Designing a nanobody against a bacterial HPt domain protein

The target is a bacterial HPt domain-containing protein, and the sequence used here may be just one domain of it. The site is mostly helical, with a short loop, and has an acidic patch beside a hydrophobic one.

Target sequence: MNFKESAENLGLEEDEYLELIDLFVEVGKTDLDKLQSGIDDENAEEVAKAAHSLKGASGNLGLMEFFQIAKKIEEKGRNGQLEGTAEATRALKERLKAVAEFSRSA

Starting nanobody: EVQLVESGGGLVQPGGSLRLSCAASGVTSDTYTMGWFRQAPGKGREFVATHRRIGTIDRTNYADSVKGRFTISRDNAGNSVYLQMNSLRAEDTAVYYCLFEEINLLGYNGRYSYWGQGTQVTVSS

Co-folded model of the target and the binder:
């Protein structure tokens, strides 16, 4: 993760970008809960919807590894194929924790 | 869709003051920049002043030509921005355009810029 480069690409100061990262972490926790609930309920539409939100937010912030995982989950949800989505969601939860920890150490 | 309504332009003598207003409607984010650009006849649009809010951070910027004379401010309760213009000079004569620019964290839509239709400021004896 290169927060300085990502902030520059958005035309923001680093402190402003870190504020957006903090908002992303907060919103992302909510969206990950919705994603997990959709998986638990075998609700492919809810899975796709929650993954779409995570994909968009992470893409806008330049969090490309997070974005790629969310994109894959969204595609699986749209196709009604939920195999592997629980494992991918766990990976997103770990990455969200890493983003939050990196933001605090910056 | 964001829409902008500008007001407050007019004719004023050198040394006088005007206050421009820009009200934004349709705003869905609290992460945005509002501000003012101006365009004199035969010239391109020139930066005047901006107020950017991201989270708890507020940041203002001014063009050198207006520092100390113009003040940008924002309605804490609404999505309006104001430009207090003091000590006006003939070279301040221009159409003043409101800018609204937001960062959309939902979906793939990044930053969007919206422009008002402009309000004329004329500084003349």
């Amino acid at each position: 993760m290169n927060f300085k480069e990502s902030a520059e690409n958005l035309g923001l100061e680093e402190d402003e970008y870190l504020e957006l990262i903090d908002l992303f972490v907060e919103v992302g926790k909510t969206d990950l809960d919705k994603l997990q609930s959709g998986i638990d309920d075998e609700n492919a539409e809810e899975v796709a919807k929650a993954a779409h939100s995570l994909k968009g937010a992470s893409g806008n912030l330049g969090l490309m590894e997070f974005f790629q995982i969310a994109k894959k989950i969204e595609e699986k949800g749209r196709n009604g194929q939920l195999e592997g989505t629980a494992e991918a969601t766990r990976a997103l939860k770990e990455r969200l924790k890493a983003v939050a920890e990196f933001s605090r150490s910056a | 869709e964001v829409q902008l309504v500008e007001s407050g332009g007019g004719l004023v003598q050198p040394g006088g003051s005007l206050r421009l207003s820009c009200a934004a409607s349709g705003v869905t984010s609290d992460t945005y920049t509002m501000g003012w650009f101006r365009q004199a006849p035969g010239k391109g649009r020139e930066f005047v002043a901006t107020h950017r809010r991201i989270g708890t951070i507020d940041r203002t910027n001014y063009a050198d030509s207006v520092k100390g004379r113009f003040t940008i401010s924002r309605d804490n309760a609404g999505n309006s921005v104001y430009l207090q213009m003091n000590s006006l000079r003939a070279e301040d004569t221009a159409v003043y355009y409101c800018l609204f620019e937001e960062i959309n964290l939902l979906g793939y839509n990044g930053r969007y810029s919206y422009w008002g239709q402009g309000t004329q400021v004329t500084v003349s004896s």

Residues are numbered sequentially along each chain, not by an antibody scheme. Every structure here is predicted, and every verdict on binding comes from scoring those models rather than from measurement.

At the start, the binder's CDR2 faces the acidic patch around target Glu16, while CDR3 reaches target Leu10, Leu12, Leu20, Asn60 and Leu61. Each design is made from, and compared with, the best so far, called the parent.

1. What happens on changing glycine 55 to leucine in CDR2? Result: Predicted binding is improved. Glycine only grazes target Glu19, whereas leucine rests against Glu19, Leu20 and Leu23, probably covering exposed hydrophobic surface. Binder Leu105 also gains a backbone hydrogen bond to target Asn60, and binder Tyr108 meets target His52. This design becomes the parent.

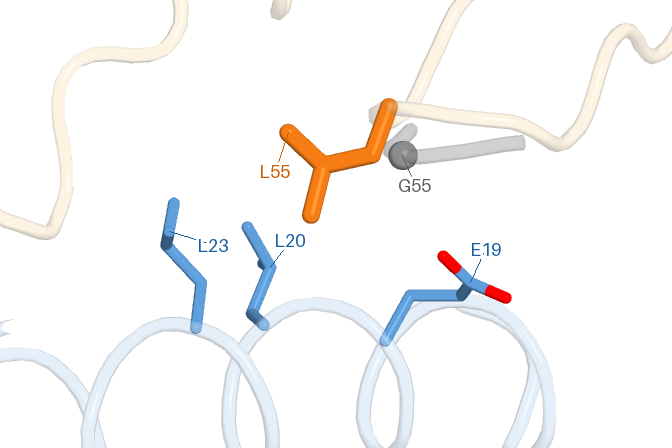
Glycine 55 to leucine, with the old residue gray, the new one orange, and target Glu19, Leu20 and Leu23 blue. Each close-up shows one of several predicted models, with close polar atoms joined by dashes; the text goes by what most predictions agree on, which may be fewer bonds.

2. How does the binder fare with leucine 55 to histidine, isoleucine 57 to tyrosine, leucine 105 to asparagine and leucine 106 to phenylalanine? Result: It is far inferior by the score, and cannot be placed reliably. In the parent, Leu55 covers target Leu20 and Leu23, and CDR3's Leu105 touches target Leu61. More polar replacements may suit these leucines poorly, though no edit is isolated.

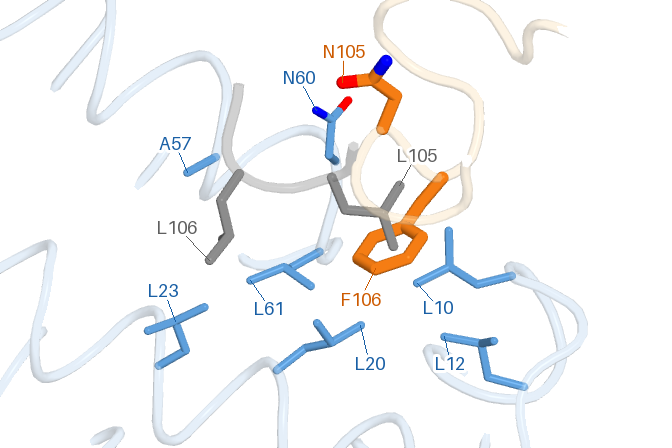
Leucine 106 to phenylalanine and leucine 105 to asparagine, overlaid on the parent's pose near target Leu20, Leu23 and Leu61.

3. What follows from glycine 107 to alanine and glycine 110 to proline in CDR3? Result: Predicted binding is essentially unchanged. Ala107 makes a backbone hydrogen bond to target Asn60 and Pro110 leans on the same residue, where the glycines offer little contact. Added contacts need not bring a gain, and the parent stays.

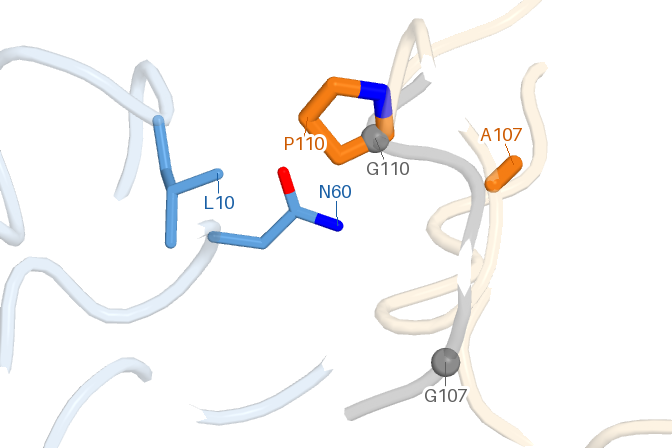
Glycine 107 to alanine and glycine 110 to proline near target Leu10 and Asn60, with the parent overlaid on the new pose.

4. What about tyrosine 108 to leucine with arginine 111 to serine, both in CDR3? Result: The modelled interface deteriorates. Leucine keeps tyrosine's contact with target His52, but the short serine loses arginine's hydrogen bond to the backbone of target Leu10, the likelier cause.

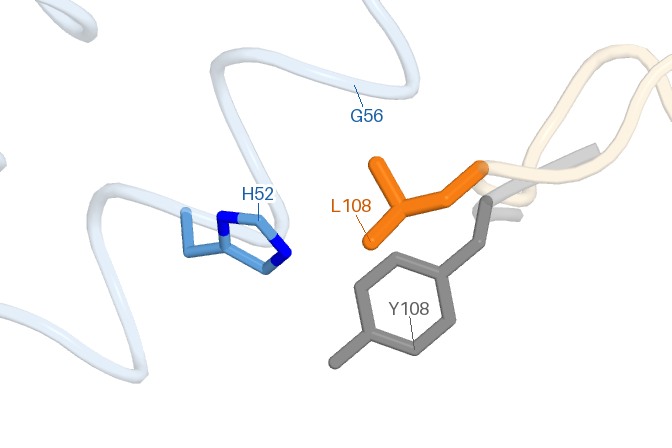
Tyrosine 108 to leucine beside target His52 and Gly56.

5. How do leucine 55 to isoleucine, isoleucine 57 to threonine, leucine 105 to alanine and leucine 106 to tyrosine work together? Result: Predicted binding is greatly reduced, and the pose is uncertain. The parent's Ile57 lies along target Asp15, Glu16 and Glu19, and its Leu106 sits among target Leu23, Phe24, Ala57 and Leu61. Shrinking side chains while bringing a hydroxyl to a hydrophobic patch may spoil the fit.

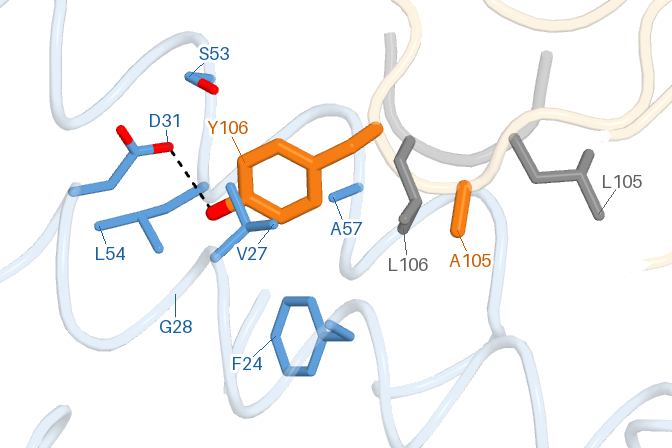
Leucine 106 to tyrosine and leucine 105 to alanine, with target Phe24, Val27, Asp31 and Ala57.

6. What comes of arginine 52 to leucine, leucine 55 to phenylalanine, leucine 105 to alanine and leucine 106 to alanine? Result: The modelled interface deteriorates sharply, leaving no dependable pose. Leucine cannot form binder Arg52's salt bridge to target Glu16, and the alanines strip hydrophobic bulk from CDR3. Either loss could matter.

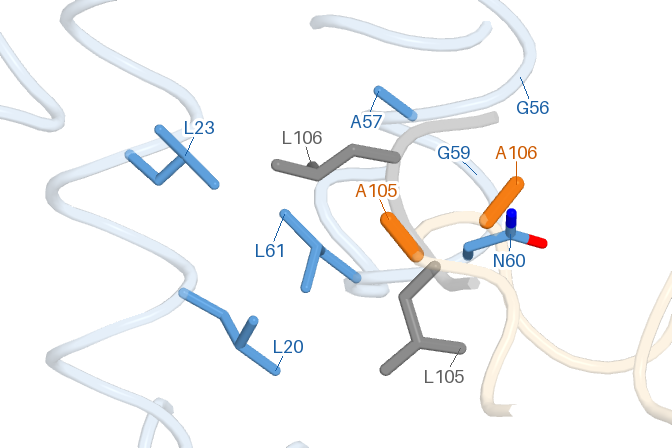
Leucines 105 and 106 to alanine, overlaid on the parent's pose near target Leu23, Ala57, Asn60 and Leu61.

7. What does tyrosine 108 to leucine do alone? Result: The design is about level with the parent by the score, and is not kept. Either side chain lies against target His52, so the ring seems dispensable. This points to the loss of binder Arg111 as the cost in design 4.

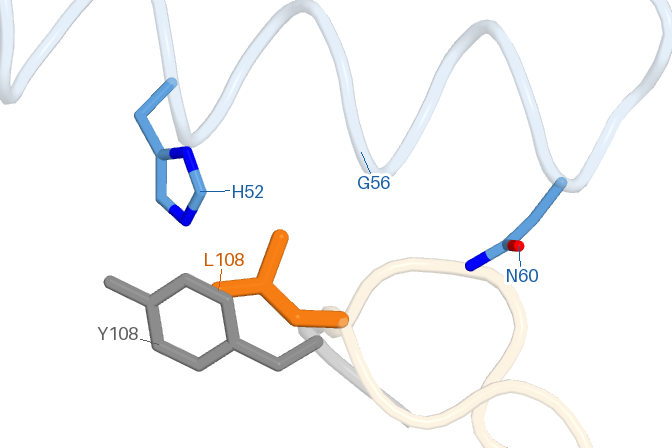
Tyrosine 108 to leucine with target His52, Gly56 and Asn60.

8. What if CDR2 takes leucine 55 to isoleucine and arginine 59 to histidine? Result: Predicted binding is much reduced, with no trustworthy placement. The parent's Arg59 forms salt bridges with target Asp15 and Glu16. Histidine, shorter and mostly uncharged, probably cannot replace them, though the edit at 55 may contribute.

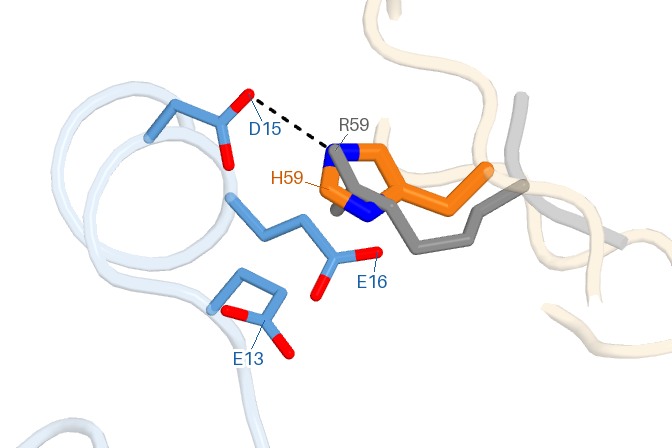
Arginine 59 to histidine, with target Glu13, Asp15 and Glu16.

9. How does isoleucine 54 to arginine play out in CDR2? Result: By the score, it is far inferior. Isoleucine nestles against target Leu12, Glu16 and Leu20, while the arginine design finds no convincing pose. Despite the acids nearby, this position appears to need a hydrophobic side chain for the two leucines.

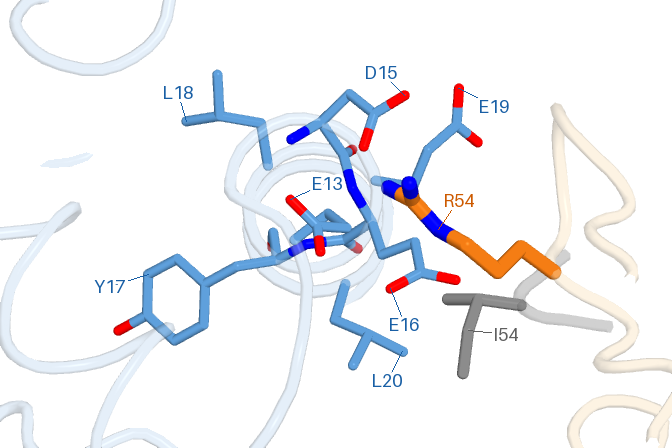
Isoleucine 54 to arginine, overlaid on the parent's pose near target Glu16, Glu19 and Leu20.

10. What is the effect of glycine 107 to phenylalanine and tyrosine 108 to valine? Result: The modelled interface holds about steady, and the parent stays. Phe107 bonds to target Asn60 through its backbone, Val108 only brushes target His52, Gly56 and Asn60, and binder Leu105 picks up target Leu20. Side-chain identity seems to matter little at the edited positions.

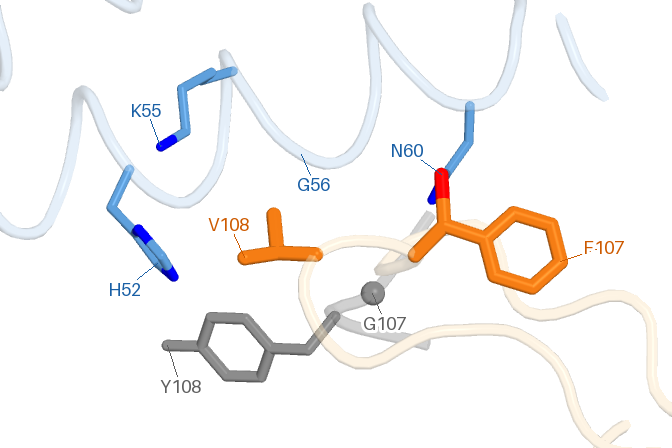
Tyrosine 108 to valine and glycine 107 to phenylalanine near target His52, Gly56 and Asn60.

11. Where do isoleucine 103 to phenylalanine, leucine 106 to phenylalanine, glycine 107 to alanine and tyrosine 108 to glutamate lead? Result: The design is superior by the score, and all four CDR3 edits carry forward. Phe103 reaches target Leu20 and Asn60, where isoleucine has no lasting contact. Phe106 keeps target Leu23, Phe24 and Ala57 and trades Leu61 for Val27. Ala107 adds a backbone hydrogen bond to target Asn60, Glu108 still meets target His52, and binder Leu105 gains target Leu23 and Ala57 while ceasing to pack against Asn60. The rings plausibly fill the hydrophobic patch better, but the credit belongs to the set.

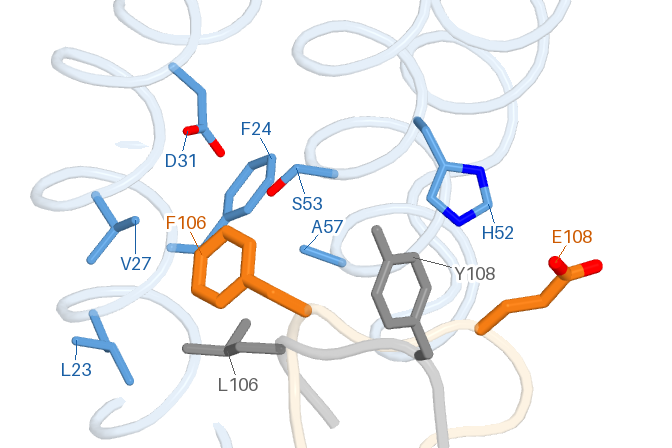
Leucine 106 to phenylalanine and tyrosine 108 to glutamate near target Leu23, Phe24, Val27 and His52.

12. What happens with arginine 52 to tryptophan and phenylalanine 106 to leucine? Result: Predicted binding is sharply reduced, and the model settles on no firm pose. Tryptophan cannot supply the salt bridge to target Glu16, and leucine may give up target Val27. Earlier parents dock with Leu106, so suspicion falls mainly on position 52.

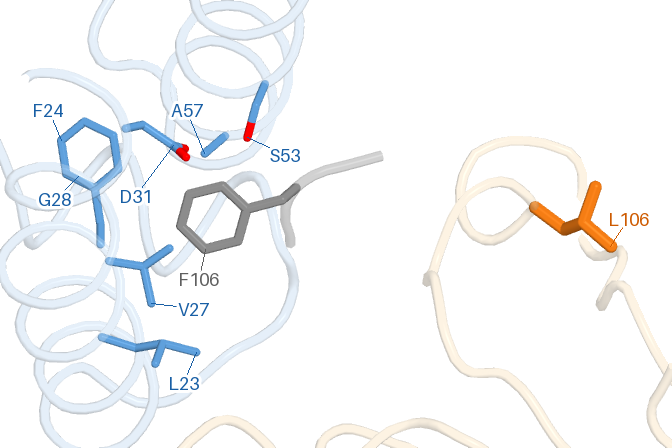
Phenylalanine 106 to leucine, overlaid on the parent's pose near target Leu23, Phe24, Val27 and Ala57.

13. And leucine 55 to isoleucine with arginine 59 to leucine? Result: The modelled interface deteriorates severely, with no reliable placement. Leucine at 59 offers no charge to target Asp15 and Glu16, and isoleucine's different branching may also fit less well against target Leu20 and Leu23.

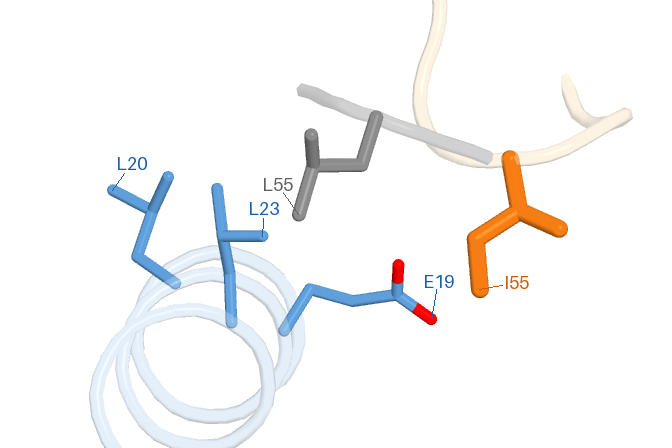
Leucine 55 to isoleucine, overlaid on the parent's pose near target Glu19, Leu20 and Leu23.

14. What does arginine 59 to tyrosine do by itself? Result: This design is far inferior by the score, and its pose is doubtful. Here position 59 is isolated. Even a large polar ring cannot stand in for arginine, suggesting that target Glu13, Asp15 and Glu16 call for positive charge.

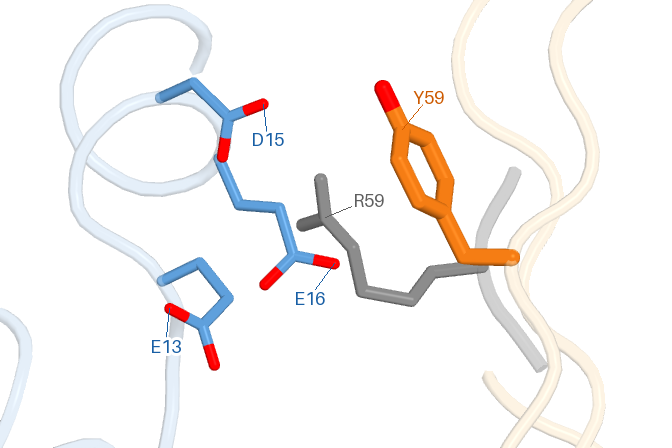
Arginine 59 to tyrosine, overlaid on the parent's pose near target Glu13, Asp15 and Glu16.

15. How about arginine 52 to glutamine? Result: Predicted binding is greatly reduced, and no clear pose emerges. Arginine lies against target Leu12 and pairs with Glu16. Glutamine can form hydrogen bonds but is shorter and neutral, so reach and charge probably both count.

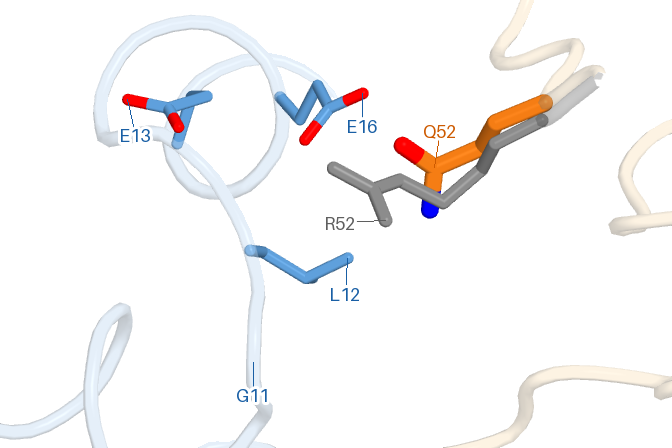
Arginine 52 to glutamine, overlaid on the parent's pose near target Leu12 and Glu16.

16. What follows from leucine 55 to glycine, phenylalanine 103 to isoleucine, phenylalanine 106 to leucine and glutamate 108 to phenylalanine? Result: The modelled interface deteriorates greatly. Gly55 merely skims target Glu19, Leu106 skims target Val27, and Ile103 and Phe108 hold no stable contact. Binder Leu105 also loses target Ala57. Thinner coverage of target Leu20, Leu23 and Phe24 is the likely reason.

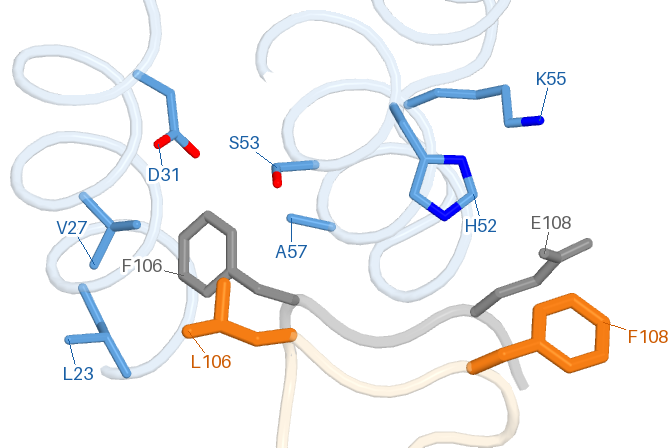
Phenylalanine 106 to leucine and glutamate 108 to phenylalanine near target Leu23, Val27 and His52.

17. What comes of serine 29 to threonine in CDR1 and glycine 110 to proline? Result: The modelled interface improves, and both edits are kept. Position 29 has no steady contact either way, while proline presses on target Asn60, which glycine hardly reaches. Binder Thr56 adds packing against target Glu19 and binder Leu105 against target Leu20, though binder Phe103 leaves Asn60. Proline may steady the loop, but it brings no gain in design 3, so the changed CDR3 or Thr29 may play a part.

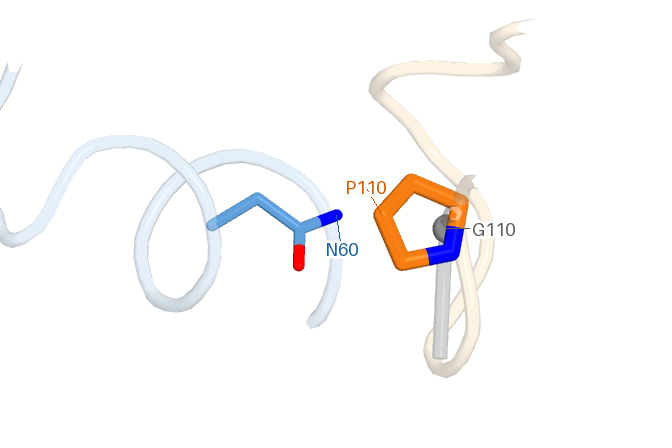
Glycine 110 to proline beside target Asn60.

18. What is the effect of arginine 52 to proline? Result: By the score, the design is far inferior. Proline loses both target Leu12 and the salt bridge to Glu16. Binder Thr56 also loses its packing and backbone hydrogen bond to target Glu19, and binder Arg59 its packing against Glu16, suggesting a disturbance across CDR2.

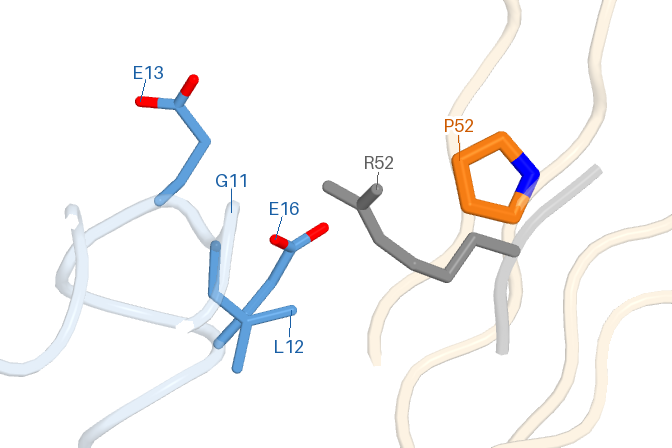
Arginine 52 to proline near target Leu12, Glu13 and Glu16.

The best design overall is design 17, which carries Thr29, Leu55, Phe103, Phe106, Ala107, Glu108 and Pro110. It is far superior to the start by the score, and its interface is predicted with confidence.

Final nanobody: EVQLVESGGGLVQPGGSLRLSCAASGVTTDTYTMGWFRQAPGKGREFVATHRRILTIDRTNYADSVKGRFTISRDNAGNSVYLQMNSLRAEDTAVYYCLFEEFNLFAENPRYSYWGQGTQVTVSS

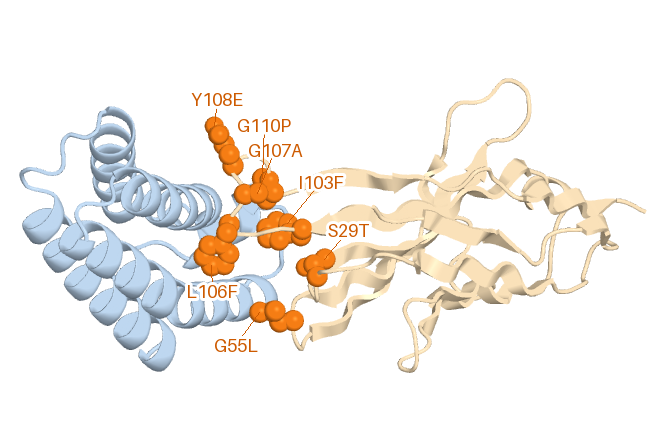
The whole final complex, with the target pale blue, the binder pale orange and side chains that differ from the start as orange spheres.

The predictions favor a binder that answers the acidic patch with charge and the hydrophobic patch with bulk. In CDR2, that means Arg52 and Arg59 for salt bridges to the target's Asp15 and Glu16 region, and hydrophobic Ile54 and Leu55 over target Leu12, Leu20 and Leu23. In CDR3, they favor Phe103, Leu105 and Phe106 as a group across target Leu20, Leu23, Phe24, Val27 and Ala57, with backbone hydrogen bonds to target Asn60 and binder Arg111 reaching the backbone of target Leu10. Binder positions 107 and 108 tolerate varied side chains. The models argue against replacing any of those three arginines, putting a charge at binder position 54, or making the hydrophobic group smaller or more polar.